The surface we are looking at belongs to the ribosomal silencing factor RsfS from Bacteroidia. The binder, a 94-residue minibinder, covered a patch of strands, a neighbouring helical stretch rich in aromatic side chains, and the loops around them. Every structure and binding outcome here came from a model, and none was measured.

Here is the target: MLKTEQVVNKIIEALEDNKAHRIVKIDLRKIENCFCSFFVICHGTSGTHIAGLTDAVEEKVREDLDERPFHIEGLNAAQWVVVDYGDIVVHIFEKELRDYYQLEDFWADAQITEIAGEPEMLTYSGYHTTNGTN

And here is the starting binder: MSEVKKRIYEVAEKIEKLPNEFLRRVAEVAKKIVKSEIPSEELEKNLELLLAILKLIAEGESDAFARFALGYIQRFVEYGVLPKEDLEELLKAR

In silico complex, binder last:
């Protein structure tokens, strides 16, 4: 397994363990001249959760693989945090901002894998609830 | 020029005044993009995302968001709006 793939898997593990929502991996390696190999996209439920997800990713990747990000940006507002590992870019959004930008749509020609994340809470009023999800 | 293009141009001019050369080069490329005709609705939506990223660059002076912007600049190369050489120079500068 390539080192980059090991780091991606560890990032996803940290996000899952800390209950990130709708974790998506985007494999960019077949896109010509792309600036990195992977995006990982998820959202948290609050600024505190987003900050916690950020800390968990950084800690687990450092502890298990001795890798550190080049940059972490967006922590002050905790609405859209980017953790830049160079060849991997992690995006941790608040839900509303994720839904507005829909980054996945711009990369629809890449290989996109959704990892089972924390399910959105369903409202009791919806039998086939789509209004209480996400 | 559309409203999104005007806003991109304005933010890019602020970034061009920053001391970081990589950030300034990203802003210069963004200005080239908005001076061009945009051939599709998909690329029009990409302008809105580029604006959001440029605002974050301007506020935080962030290399990370500038690297993120490269992916969206690449779409303009793919559609022929921006020459490939401009993207290649940005990739070398990061």
């Amino acid at each position: 397994m390539l080192k980059t793939e090991q780091v991606v898997n560890k990032i996803i593990e940290a996000l899952e363990d800390n209950k990130a929502h709708r974790i998506v991996k985007i494999d960019l390696r077949k896109i010509e001249n792309c600036f990195c190999s992977f995006f990982v996209i998820c959202h948290g439920t609050s600024g505190t959760h987003i900050a916690g997800l950020t800390d968990a990713v950084e800690e687990k990747v450092r502890e298990d693989l001795d890798e550190r990000p080049f940059h972490i940006e967006g922590l002050n507002a905790a609405q859209w945090v980017v953790v830049d590992y160079g060849d991997i870019v992690v995006h941790i959004f608040e839900k509303e901002l994720r839904d507005y930008y829909q980054l996945e749509d711009f990369w629809a020609d890449a290989q996109i894998t959704e990892i089972a994340g924390e399910p959105e809470m369903l409202t009791y009023s919806g039998y086939h609830t789509t209004n209480g999800t996400n | 020029m559309s409203e999104v293009k005007k806003r991109i141009y304005e933010v890019a001019e602020k970034i061009e005044k920053l001391p970081n050369e990589f950030l300034r080069r990203v802003a210069e490329v963004a200005k080239k993009i908005v001076k061009s005709e945009i051939p599709s609705e998909e690329l029009e939506k990409n302008l809105e995302l580029l604006l959001a990223i440029l605002k974050l660059i301007a506020e935080g002076e962030s290399d990370a968001f500038a690297r993120f912007a490269l992916g969206y600049i690449q779409r303009f190369v793919e559609y022929g709006v921006l020459p490939k050489e401009d993207l290649e120079e940005l990739l070398k500068a990061r």

Each mutant was built on the best design so far, the current lead, and compared with it. Mutations always refer to the binder.

Let's begin on binder helix 4, with G71W+R75K. Gly71 grazed the target's Phe35 and Trp107, while Arg75 lay against target Phe106 and Trp107 and formed a salt bridge with Asp109. Predicted binding by this mutant resembled that of the starting design, which remained the current lead. Trp71 reached target Leu28, Phe35, Phe39 and Trp107. Lys75 held Phe106, adding a hydrogen bond to its backbone, but lacked the salt bridge. Gains and losses may have cancelled.

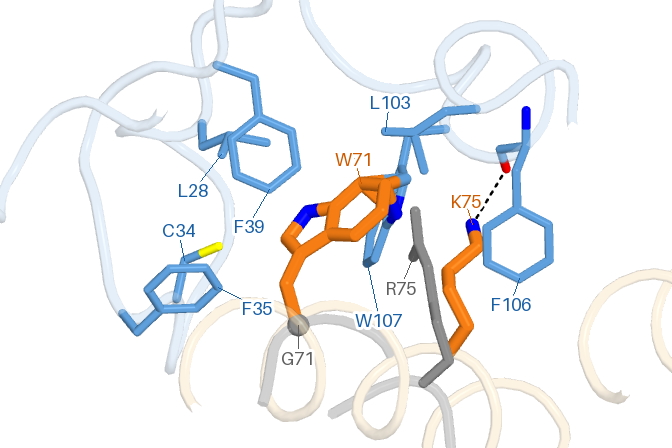
G71W+R75K, with old side chains gray, new ones orange, and target residues including Phe35, Phe106 and Trp107 blue. The close-ups each come from a single predicted structure, whose polar contacts are dashed; the text goes by what most predictions agree on, which may be fewer bonds.

Q74K changed a helix 4 glutamine that hydrogen-bonded to the backbone of target Glu32. The mutant was predicted to be on par with the current lead and was set aside. Lysine made the same bond, so either long hydrogen-bond donor apparently served.

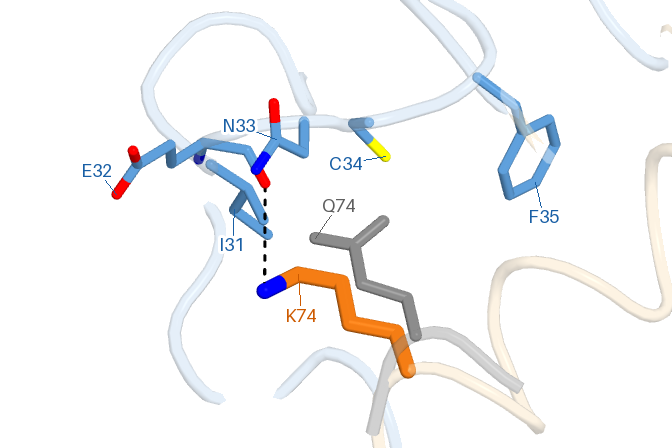
Q74K beside the target loop from Ile31 to Phe35.

L70F, on the same helix, replaced a leucine resting on target Phe35. Computed affinity was retained, and the current lead stood. Phenylalanine touched both Phe35 and Asn33 of the target, but among other shifts the binder's Phe65 left target Trp80, perhaps offsetting the larger ring's reach.

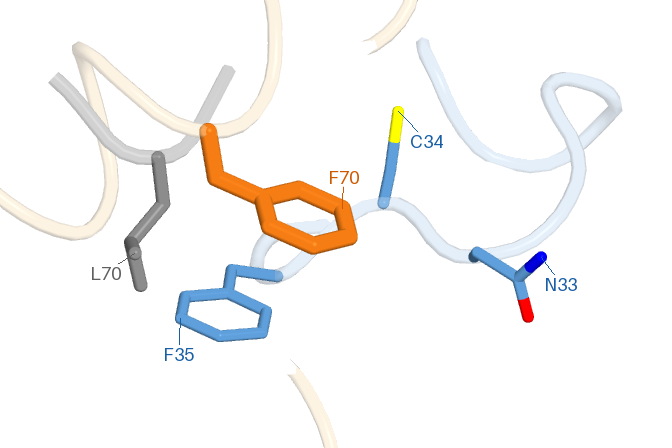
L70F with target Asn33, Cys34 and Phe35.

R75Y returned to the arginine that met target Phe106, Trp107 and Asp109. Binding after this mutation was predicted to be weaker, so arginine stayed. The mutant could not be placed reliably on the target. Since lysine had been tolerated, albeit alongside G71W, this site may prefer a flexible, positive side chain near the target's aromatic rings and aspartate.

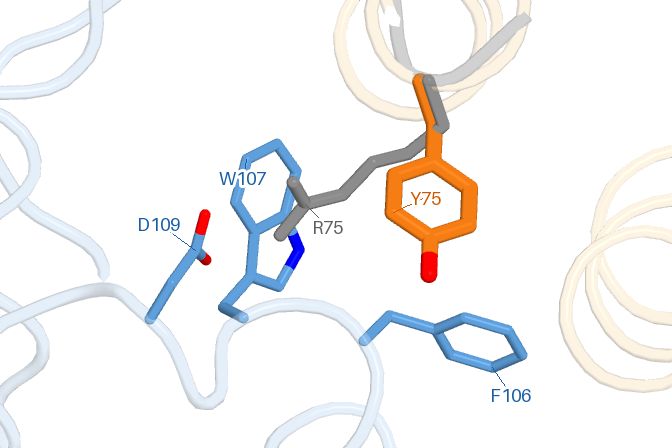
R75Y laid onto the earlier design's pose, with target Phe106, Trp107 and Asp109.

L91M took us to binder helix 5, where the leucine brushed target Asn33 and Phe35. Relative to the current lead, it made the modelled interaction neither stronger nor weaker, and it was not kept. Methionine brushed only Asn33, and contact this light probably counted for little.

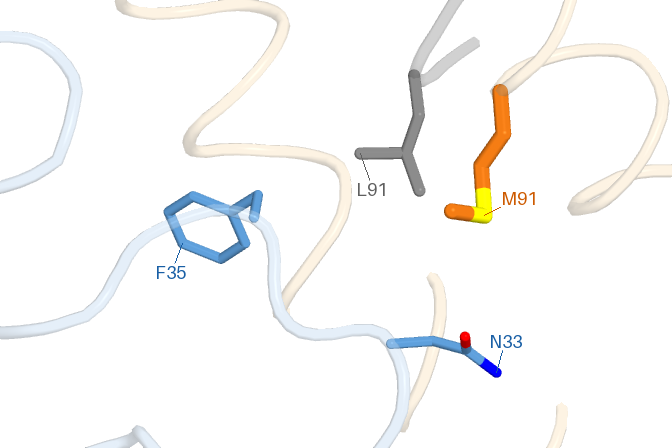
L91M near target Asn33 and Phe35.

E78L removed a charge from helix 4, where the glutamate just reached target Ile31. Predicted binding by this mutant trailed that of the current lead, and it was dropped. No dependable pose emerged, and the glutamate's faint contact did not explain the loss.

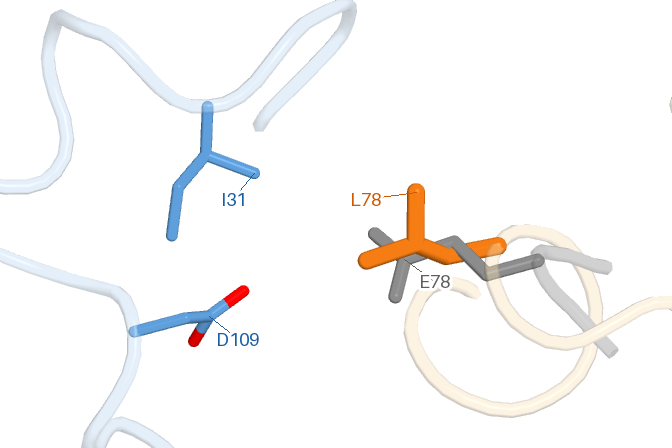
E78L with target Ile31 and Asp109.

A64M+F68M altered the side of helix 4 facing the target's strands. Ala64 had touched target His71, and Phe68 had sat against target Phe39, Trp80 and His91. The pair was expected to bind about as tightly as the current lead, which stayed. Met64 spread over target Glu73, Val82 and Asp84, Met68 kept Trp80 and His91, and the binder's Phe65 lost Trp80. The flexible methionines seemed to redistribute the packing without improving it.

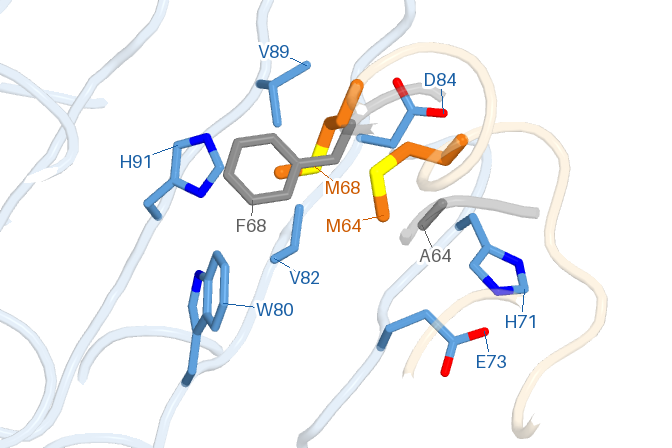
A64M+F68M among target residues including His71, Glu73, Trp80, Val82 and His91.

L49K, on binder helix 3, replaced a leucine nestled against target Tyr101, Leu103 and Phe106. Predicted affinity improved greatly, and this mutant became the current lead. Lys49 lay along target Tyr100 and Tyr101 and hydrogen-bonded to the Tyr100 backbone. The binder's Ile53 gained target Tyr101 and its Arg67 gained target Phe35 and Gly86, while some other contacts lapsed. Lysine probably suited the site because its hydrocarbon stem could lie on the rings while its amine reached a backbone carbonyl.

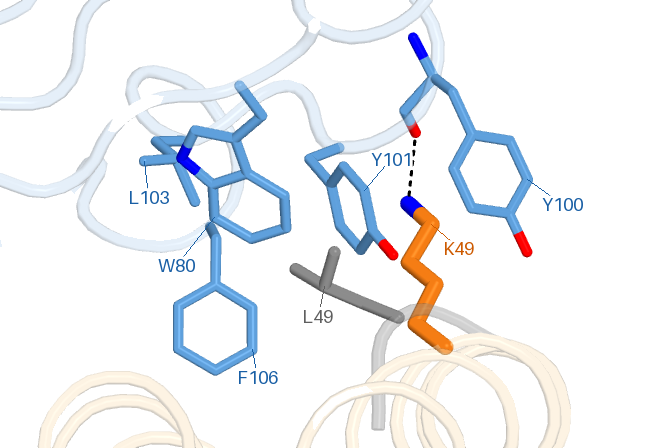
L49K with target Trp80, Tyr100, Tyr101, Leu103 and Phe106.

L87P+R94N changed the binder's far end. Leu87, in helix 5, skimmed target Asn33, and the terminal Arg94 had no lasting target contact in the current lead. Modelled binding after these mutations was much weaker, and both were discarded. There was no trustworthy pose to inspect. Proline, which lacks a backbone amide hydrogen, may have disrupted the helix, but the two effects could not be separated.

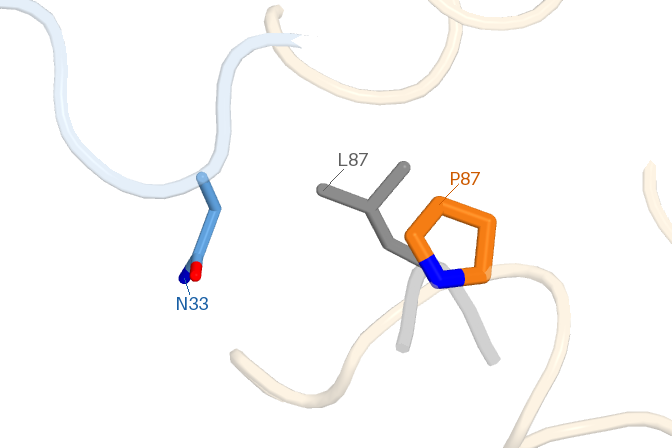
L87P laid onto the earlier design's pose, beside target Asn33.

L87Y changed only that leucine at the edge of target Asn33. Relative to the current lead, it made the predicted interaction stronger, and it was carried forward with L49K. Tyr87 leaned on Asn33 and hydrogen-bonded to its backbone, and the backbone of binder Ala64 gained a bond to target Glu73. The longer, hydroxyl-tipped side chain plausibly anchored a loop that leucine could hardly reach.

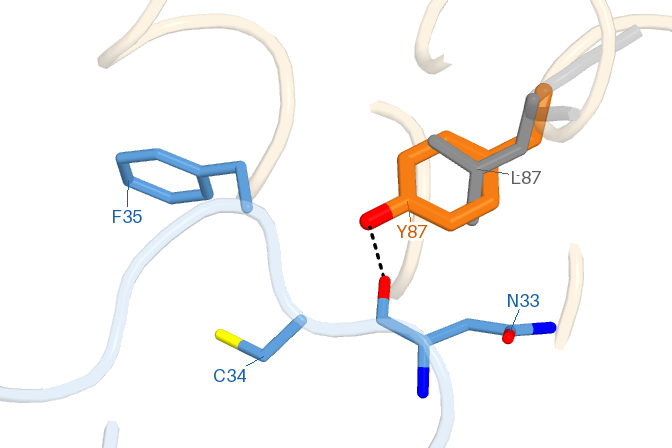
L87Y with target Asn33, Cys34 and Phe35.

F68V replaced the helix 4 ring that by then contacted target Phe39, Trp80, His91 and Leu103. Computed binding by this mutant surpassed that of the current lead, so it took over. Valine kept only Trp80, while the binder's Phe65 gained target Glu73. Notice that the residue touching less did better. A compact side chain may have let the helix settle against the strands, as the longer methionine perhaps could not, though the contacts alone did not establish that.

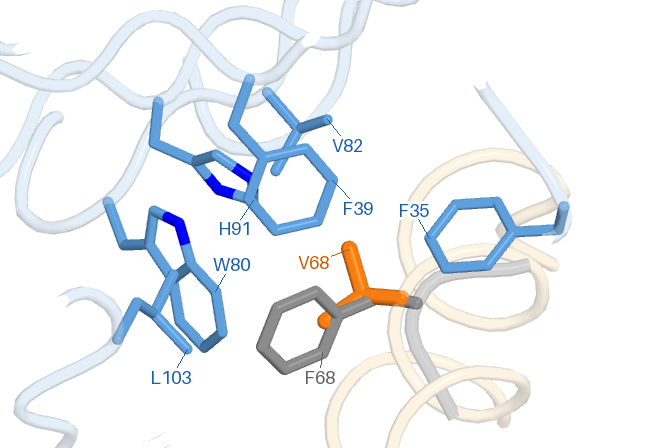
F68V amid target residues including Phe39, Trp80, His91 and Leu103.

K49W+L70V exchanged the lysine on target Tyr100 and Tyr101 together with the leucine on target Phe35. The mutant was predicted to bind far more loosely than the current lead and was rejected. Trp49 touched Tyr101 but made no bond to Tyr100, Val70 had no stable contact, and the binder's Ile53 lost Tyr101. Either mutation could have been responsible, and new packing elsewhere evidently did not compensate.

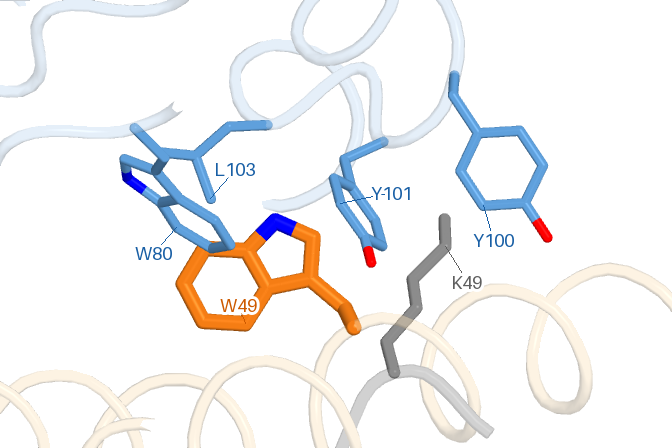
K49W with target Trp80, Tyr100, Tyr101 and Leu103.

Q74V revisited the glutamine bonded to the backbone of target Glu32. Predicted affinity diminished sharply, so glutamine remained. Valine found target Trp107, but its side chain could not donate the hydrogen bond that glutamine and lysine had both made. The binder's Lys49 also lost its bond to target Tyr100. Those losses likely outweighed a new salt bridge from binder Lys84 to Glu32.

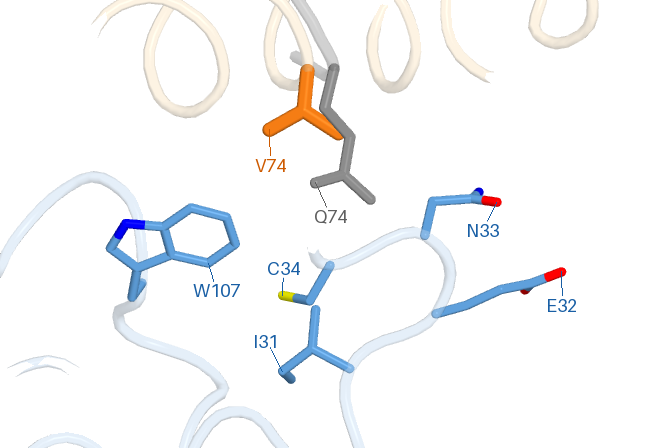
Q74V with target Ile31 through Cys34 and Trp107.

A52D placed an acid on helix 3, where alanine had made glancing contact with target Tyr101. Computed binding afterwards was about the same, and the current lead held. Asp52 hydrogen-bonded to target Tyr100, but the cost of stripping water from a carboxylate may have consumed the benefit.

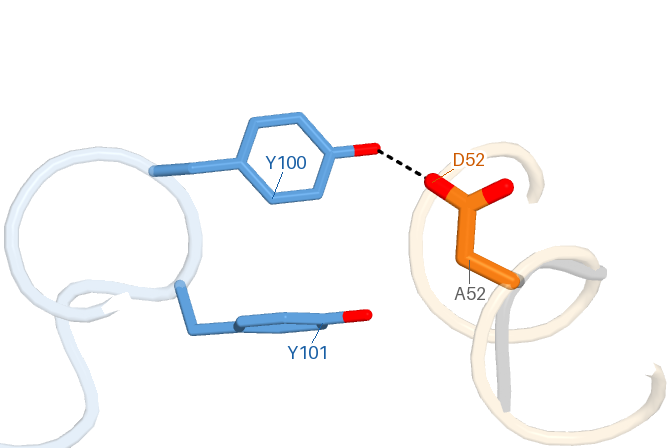
A52D beside target Tyr100 and Tyr101.

K49M changed just the lysine that lay on target Tyr100 and Tyr101 and bonded to the Tyr100 backbone. Relative to the current lead, it made the modelled interaction far weaker, and lysine was kept. Methionine retained Tyr101 but lost Tyr100, and the binder's Ile53, Val68 and Leu91 lost target Tyr101, Trp80 and Asn33, respectively. Methionine is much like lysine in shape but has no amine. With leucine and tryptophan also lacking that group, the polar tip looked like the important feature.

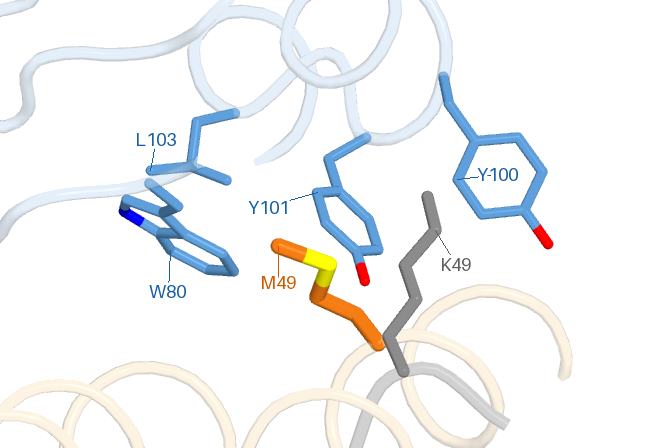
K49M with target Trp80, Tyr100, Tyr101 and Leu103.

D63Y+R94Q replaced a helix 4 aspartate resting on target His71 and the terminal arginine, which by then lightly touched target Phe35. Predicted binding by this mutant surpassed that of the current lead, and both mutations were adopted. Tyr63 stayed on His71, the backbones of binder residues 63 and 65 hydrogen-bonded to target Glu73, and binder Arg67 bonded to the Phe35 backbone. Gln94 only grazed Phe35. Removing a negative charge may have helped Glu73 approach the start of the helix, although neither mutation was tested alone.

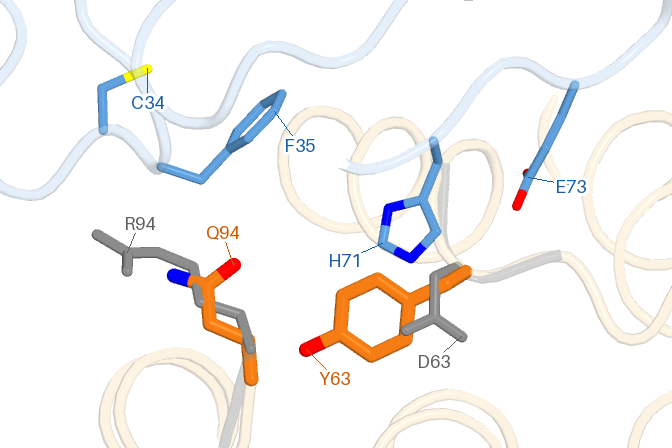
D63Y+R94Q with target Cys34, Phe35, His71 and Glu73.

That made L49K+D63Y+F68V+L87Y+R94Q the best design overall. It was predicted to bind far better than the start, and its interface was modelled with confidence.

Here is its sequence: MSEVKKRIYEVAEKIEKLPNEFLRRVAEVAKKIVKSEIPSEELEKNLEKLLAILKLIAEGESYAFARVALGYIQRFVEYGVLPKEDYEELLKAQ

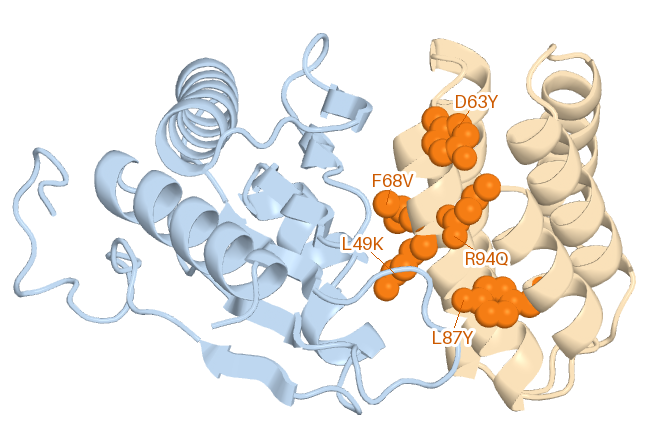
The whole final complex, with the target pale blue, the binder pale orange, and side chains that differ from the start as orange spheres.

So what did this target want from a binder? Above all, the predictions favored long side chains that could donate hydrogen bonds to its backbone: lysine at binder position 49 for target Tyr100, glutamine or lysine at 74 for Glu32, and tyrosine at 87 for Asn33.

Around target Trp80 they favored hydrophobic packing, supplied by binder Ile53, Leu56, Phe65 and a compact valine at 68. The start of helix 4 offered its backbone to target Glu73, with tyrosine at 63 favored in company with glutamine at 94. Binder Arg67 and Arg75 paired with target Asp84 and Asp109, while binder Leu70 and Tyr72 covered target Phe35 and Phe106, though several of these binder positions were never varied.

The predictions argued against hydrophobic replacements at binder positions 49 and 74, tyrosine at 75 and leucine at 78, and, less certainly because they came in pairs, proline at 87 and valine at 70. Extra contact alone often brought no predicted gain. The favored designs fitted against the target's aromatic rings and also reached the backbone beside them.